Student: The target is a bacterial DUF3109 family protein: MAGQRSEITDDDTHEWISFDLDRETYTFDVTWLTSNWKCIYGDGCLGIEEEAAPEKMFGCCSHGAHFADKEDRKRVAEVFPRLRDDEWQFKAVAAELGGPIHKDHGEWVTRRHEGACIFLNRPGFEGGAGCAFHTAAQSRGENFIDWKPEVCWQVPVRLDFHIDDNEWETNILREWKRRDWGEGGDDFHWWCTEDPRAFVGEVPVYVSSKDEIVALVGQGAYDHVVELIERRGTEVFLPHPSMKRTAASDD

The starting nanobody, numbered sequentially: EVQLVESGGGLVQPGGSLTLSCAASGFRFGFFYAAWYRQAPGKKRELVAGVMSDGTASYMDSVKGRFTISRDNAKNSVYLQMNSLRAEDTAVYYCAARYRRSRSGREYYWGQGTLVTVSS

Structure prediction before any mutation:
């Protein structure tokens, strides 16, 4: 069911904090950062296909991962051989296909197998459903940011930047929107930051996604925005607009 | 490997026009800030114009109204239309591209440069 987004009034007002740090400007979406969003994969996630398919448990992995650049691809190429048979359901399938990474329509991507990323373990796998990189990193006490492709560990945290005529950089840290998926994002039946059912986390995003945010903007900028948030208190910022929306059905 | 290749430089009379082109390969150009820099003899390299991936452009004061930067992401190319050229625009012009990596330092990629000479 493409186009469900067109039926929603785009009342997406967020509050922002900006400051300069070391010749750069940092602008943070504090409505997002102070929200209690959490990934509900396996606990109500409807996936990002054109029709709801929660039984598939594909989450955000239906389309595979597009690598940001050669260094992203190289890092993943060096890491995936560390995955064991009990961690990666399709390891043998990937080997038979000549590897889990290939060029498709001019772009480097992870292969898709049976409708989703080849690194996604399916329901019923003894090692559990979910991204093999994520699960393996967690089981080893390692950080999944060091295992997953950049797009995969960043979503739904987004870093944009702008450079002005004096070479000043403005860094913009915000939630990932449908538009960040390219044209395909408008075809999603469902997107988790639009659904109040995903705003059930016990802690705000600036806590739960600390590692991702630090990896994107650095410790200094992270510490400063946290100081500003905590000085005022999280309840004083404009609440996330999705809290006012009707939860999606899986029909 | 990333490559940026400039073309379109040359000799032109004051008041004339040139179009510089930069063809990029080896990365997804749509994720990059792209820019033209220039360096006159004995001077430091300076930013002339930049364009974000969404087409938002910026210009140094001395070229505003005379130069236009644009990009074609489908062709992995960036252009600099230079009108009403002046003697002080004489320089080697460099194409540059940059993006921010979460795990890497911020890095510019540079072309080899193309010479623009504005003289009578």

All structures and binding effects here are predicted, not measured.

Round one makes F31Y, Y33F, S58M and R100F. The binder's F31 and S58 graze the target, Y33 rests on target F161 and I163, and CDR3's R100 engages target L159, E169, N171 and L216. Does this help or harm binding?

Tutor: It harms predicted binding greatly. No reliable pose emerges, so the cause is uncertain, though losing arginine's salt bridge to target E169 could contribute.

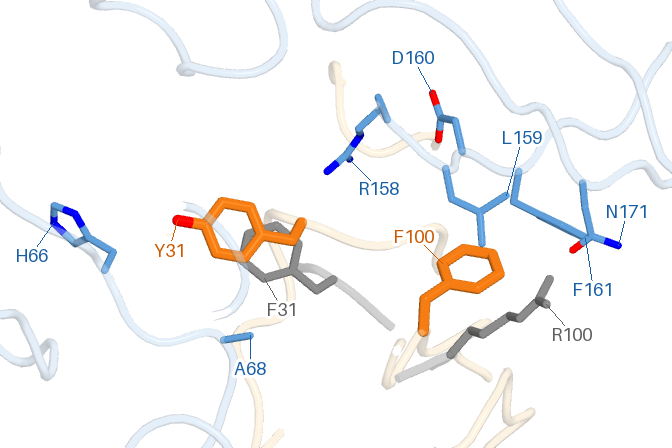
R100F and F31Y near target L159 and F161, with old side chains gray, new ones orange and target residues blue. Only one of the repeated predictions is pictured each time, with dashes for its possible hydrogen bonds; the text counts only contacts that most of the models share.

Student: Do Y99W, R100E, R101Y and S102Q, all in CDR3, undermine the starting design? Besides R100's contacts, Y99 touches target D69, while R101 and S102 contribute little.

Tutor: Yes, severely, in the prediction, leaving no dependable pose. Target E169 may repel the new glutamate.

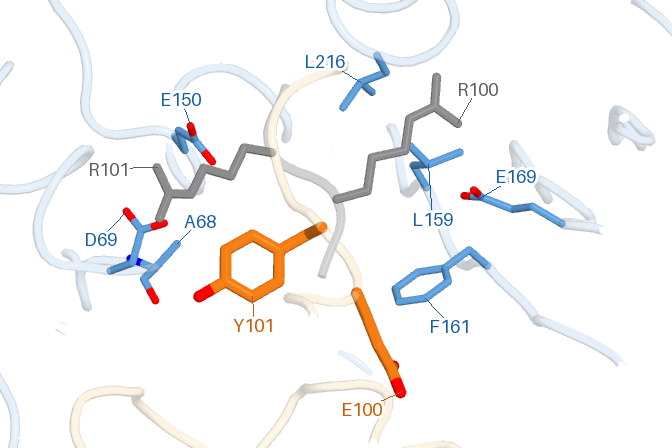
R100E and R101Y overlaid on the earlier pose, near target E150 and E169.

Student: Are R28K, Y33L, Y99G and S102K expected to enhance or reduce affinity? CDR1's R28 pairs with target E107, and both tyrosines provide packing.

Tutor: To reduce it sharply. The binder's placement is unresolved, but removing two rings plausibly costs contact surface.

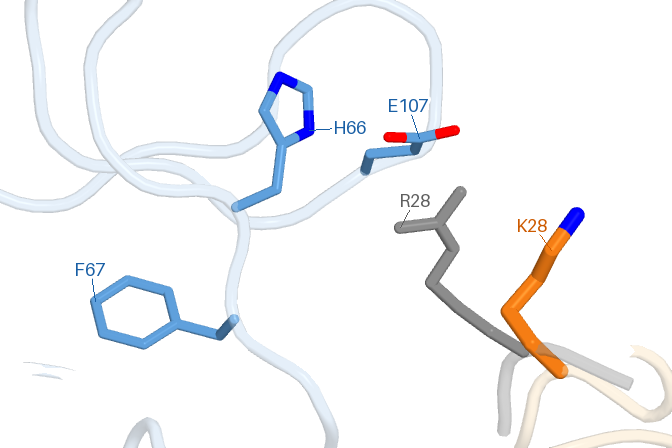
R28K overlaid on the earlier pose, near target E107.

Student: Next come F31V, S58H, R100Y and R101H, where only R100 has substantial contacts. Help or harm?

Tutor: Harm, the model predicts, with no convincing pose. Lost positive charge is one possible cause.

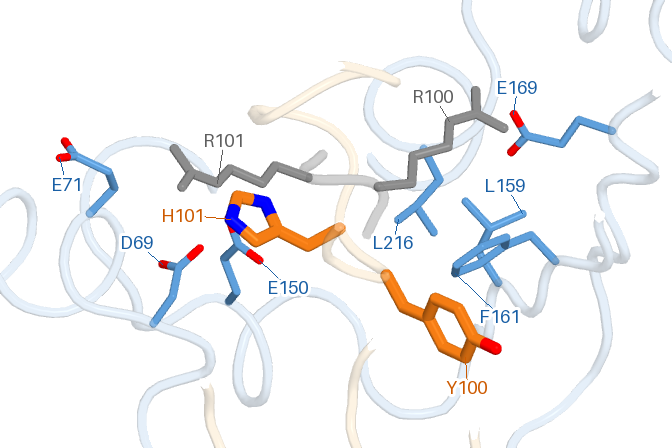
R100Y and R101H overlaid on the earlier pose, near target E150 and E169.

Student: Do Y59R, Y99V, R100Y and R103I undermine binding? Y59 grazes target D165; R103 contacts target I145 and D146, close to the target's positive R75.

Tutor: Yes, predicted binding falls, and the start remains the running best. Without a trustworthy pose, losing R100 is again only a suspect.

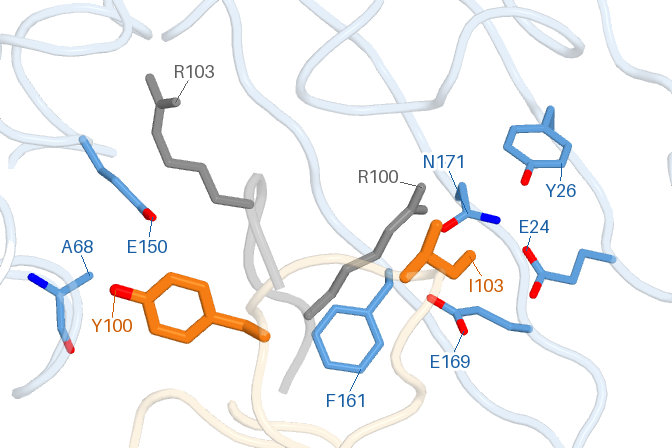
R100Y and R103I overlaid on the earlier pose, near target E24 and E169.

Student: Is R103Y alone, giving up that salt bridge to target D146, expected to be enhancing or reducing?

Tutor: Enhancing, and it joins the running best. The pose shifts: Y103 lies against target V217 and G218, making backbone hydrogen bonds with A215 and L216. Binder R100 and R101 gain salt bridges to target E24 and E150 respectively, though binder Y37 loses its hydrogen bond to target E167. Better packing and relief from target R75's repulsion may explain the gain.

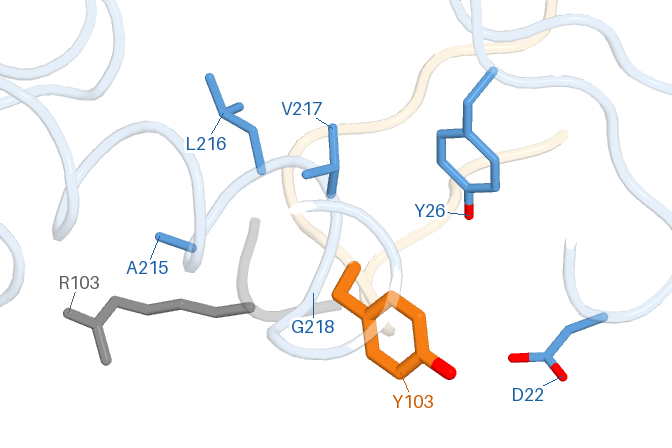
R103Y near target A215 to G218, with the old binder overlaid on the new pose.

Student: Do R28N, R98T, Y99F and R101Y help or harm? The three arginines pair with target E107, E169, D69 and E150, and Y99 hydrogen-bonds to that same E150.

Tutor: They do great harm to modelled binding, and no pose is credible. Stripping three positive charges probably suits this acidic surface poorly.

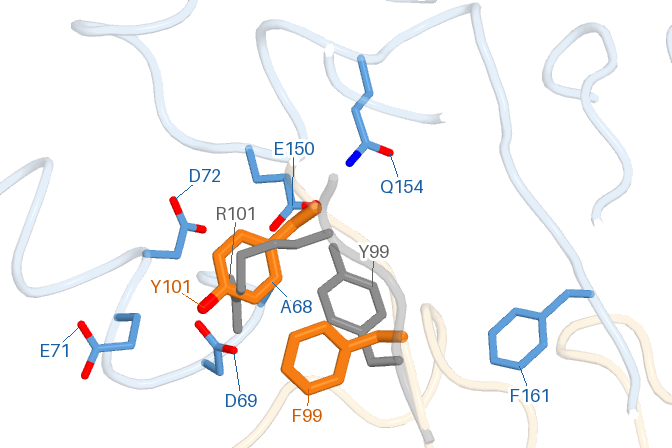
R101Y and Y99F near target D69 and E150.

Student: Do R28W, F32L, Y33M and S53H undermine the running best? R28 contacts target H66, A68 and E107, F32 grazes A68, Y33 covers target F161 to I163, and S53 hydrogen-bonds to target D160.

Tutor: Yes, the prediction is far worse. Losing a salt bridge and aromatic packing could matter, but there is no settled pose to check.

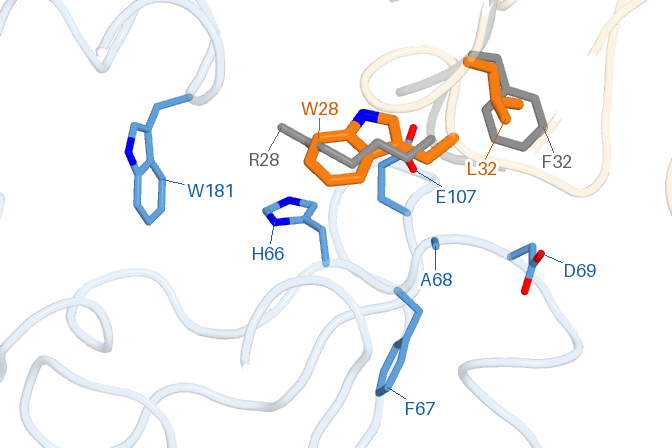
R28W and F32L near target H66, A68 and E107.

Student: What is expected of affinity with Y33M, M52L, R100H and R106S? CDR2's M52 touches target D160, H162 and I172; both arginines pair with target E24, and R106 also with E169.

Tutor: A large reduction, with no reliable placement. Lost charge pairing and the missing ring at 33 are both plausible causes.

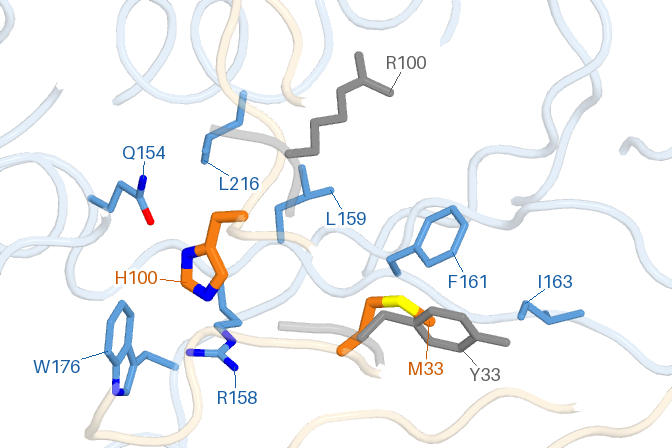
R100H and Y33M near target L159, F161 and I163.

Student: Tell me whether G30I, Y33F, S58N and G105R help or harm. G30 grazes target R158, S58 grazes target I163, Y33 hydrogen-bonds to I163's backbone, and G105 has no steady partner.

Tutor: They help predicted binding greatly, and all four carry forward. I30 meets target D180, F33 keeps the ring packing without the hydrogen bond, N58 bonds to target I163's backbone, and R105 pairs with target E71. Binder F31 and M60 also gain packing against target V151 and D165 respectively. Filling underused positions probably helps, though no single replacement can claim the credit.

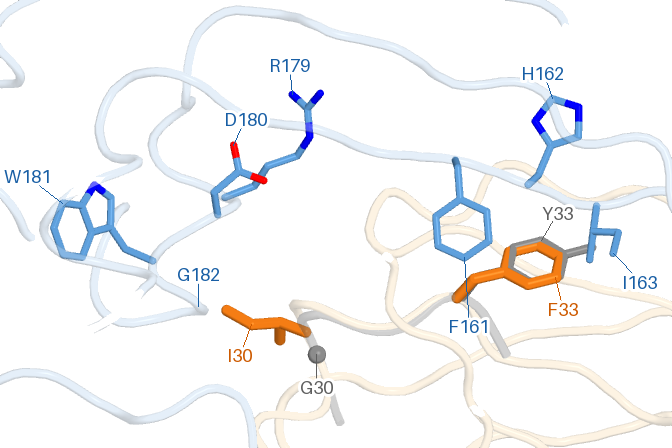
Y33F and G30I near target F161, I163 and D180.

Student: Do R28H, M52K, S53K and S102M undermine that design? R28 still pairs with target E107, M52 lies against target F161 and I172, and both serines only brush the surface.

Tutor: Yes, badly, by prediction. No clear pose survives; perhaps lysine's charge is unwelcome where methionine packs.

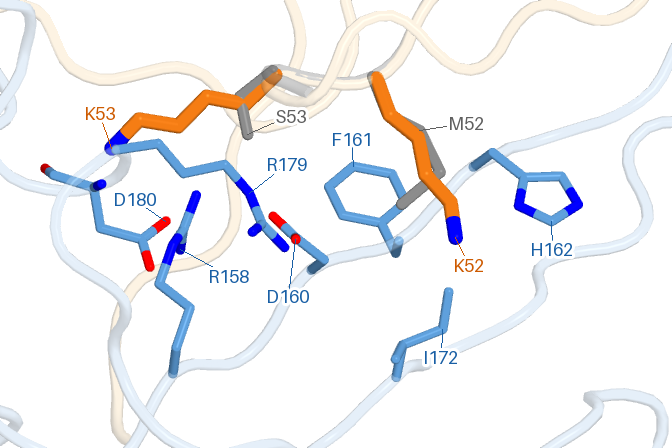
M52K and S53K overlaid on the earlier pose, near target D160 and I172.

Student: Is F31D expected to enhance or reduce affinity? This CDR1 ring sits against target A68, V151 and W176, with its backbone bonded to target R158.

Tutor: To reduce it greatly. The pose becomes uncertain, but this replacement stands alone, suggesting that the hydrophobic patch cannot accommodate a small, charged side chain.

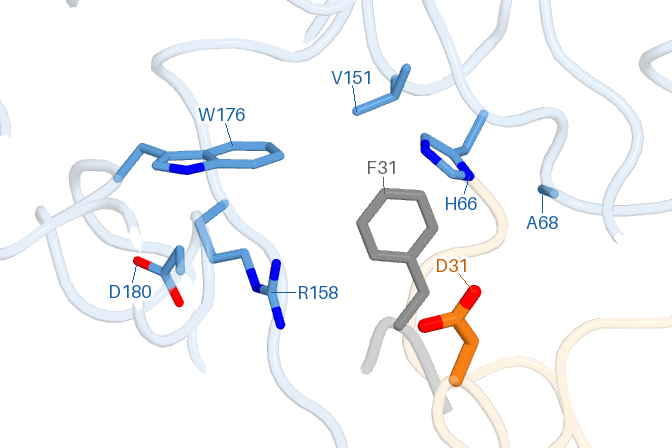
F31D near target A68, V151 and W176.

Student: Do S53D, Y99R, R101N and S102R help or harm? The serines make slight contact, Y99 bonds to target E150, and R101 pairs with target D69 and E150.

Tutor: They harm computed binding severely. R99 hardly engages and N101 loses both salt bridges. D53 pairs with target R158 and R174, and R102 with target D146, but each also approaches like charges. Binder R28 loses its hold on target A68. The new pairs apparently cannot offset these costs.

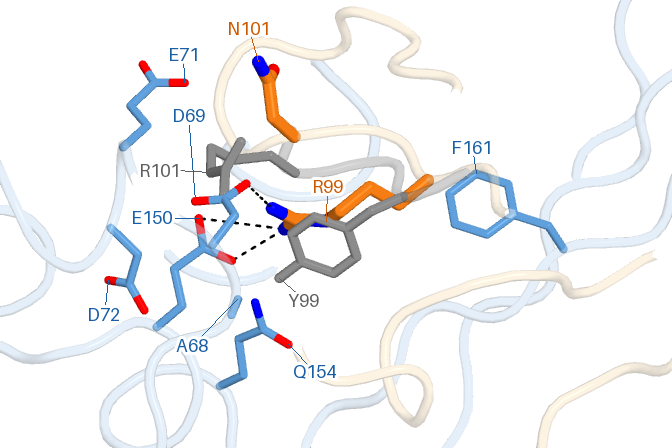
R101N and Y99R near target D69 and E150.

Student: Do I30N, Y99K, Y103F and Y109F undermine the running best? The old residues contact target D180, E150, A215 to G218, and D69, respectively.

Tutor: Yes, the predicted loss is large. N30 trades packing for hydrogen bonds, and K99 pairs with target D69 and E150. F103 keeps its packing but loses the backbone bond to target L216, while F109, lacking a hydroxyl, releases target D69, as does binder F27. These contacts do not single out a cause.

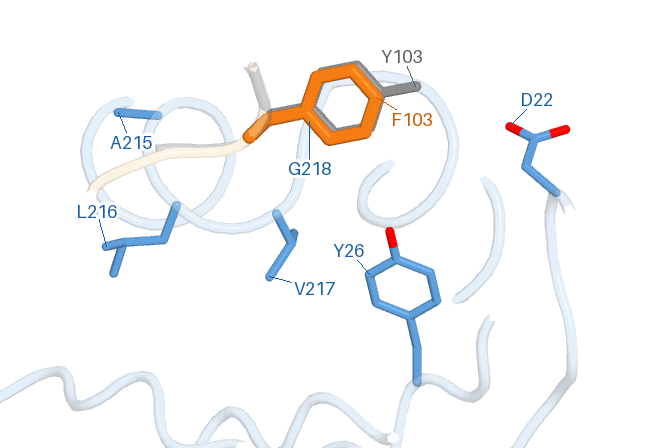
Y103F near target A215, L216 and V217.

Student: Are F31L, R98I, S102V and Y103R expected to be enhancing or reducing? F31 occupies the hydrophobic patch, R98 contacts target F161 and E169, S102 grazes target A215, and Y103 covers target V217 and G218.

Tutor: Expected to be neither, so the running best stays. L31 retains target A68 and W176, I98 meets target F161 and I163, V102 remains peripheral, and R103 keeps a backbone bond to target A215. Binder R100 picks up target E169, which may help balance the lost contacts.

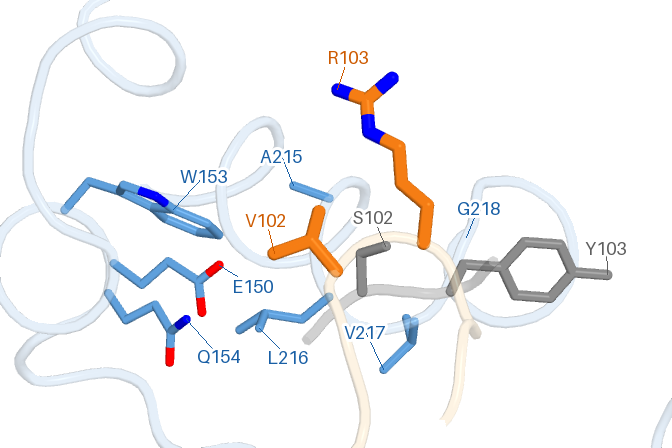
Y103R and S102V near target A215 and V217.

Student: Does R28L help or harm? R28 touches target H66 and A68, pairs with target E107, and bonds to the backbones of target A68 and W181.

Tutor: Neither, really, in the prediction, and R28 stays. L28 keeps the packing and backbone bond with target A68, suggesting that the salt bridge is dispensable.

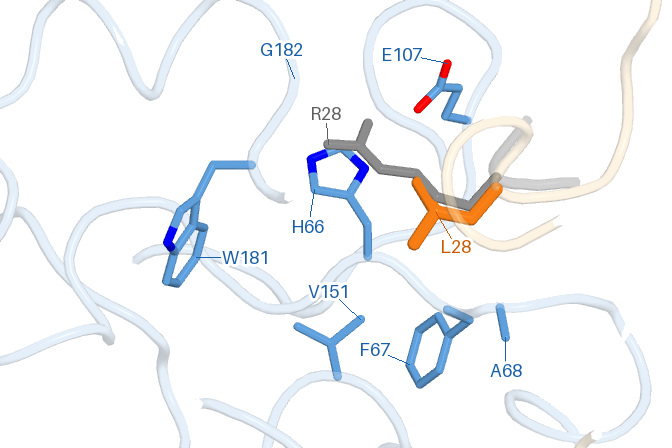
R28L near target H66, A68 and E107.

Student: Which design is best overall?

Tutor: The one carrying G30I, Y33F, S58N, R103Y and G105R, predicted to bind far better than the start, with a confidently modelled interface: EVQLVESGGGLVQPGGSLTLSCAASGFRFIFFFAAWYRQAPGKKRELVAGVMSDGTANYMDSVKGRFTISRDNAKNSVYLQMNSLRAEDTAVYYCAARYRRSYSRREYYWGQGTLVTVSS

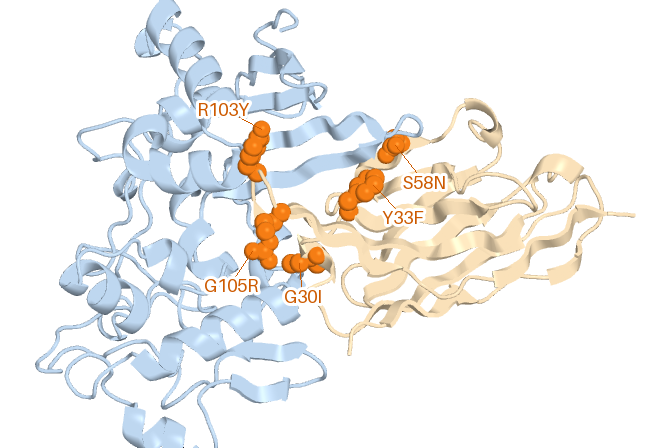
The final complex, target pale blue and binder pale orange, with changed side chains as orange spheres.

Student: What does this target want from a binder?

Tutor: The predictions favor hydrophobic packing beside a positively charged CDR3. Binder position 31 suits phenylalanine, perhaps leucine, against target A68 and W176. A ring at 33 and methionine at 52 cover the target strand around F161. Tyrosine at 103 improves on arginine when changed alone, while I30, F33, N58 and R105 are favored as a group. Binder arginines 100, 101, 105 and 106 meet the target's acids, and tyrosines 99 and 109 supply hydrogen bonds.

Avoid aspartate at 31, and be wary of replacing Y99, R100 or R101: every round doing so fares worse, although always with other replacements present. Extra salt bridges alone do not ensure better predicted binding.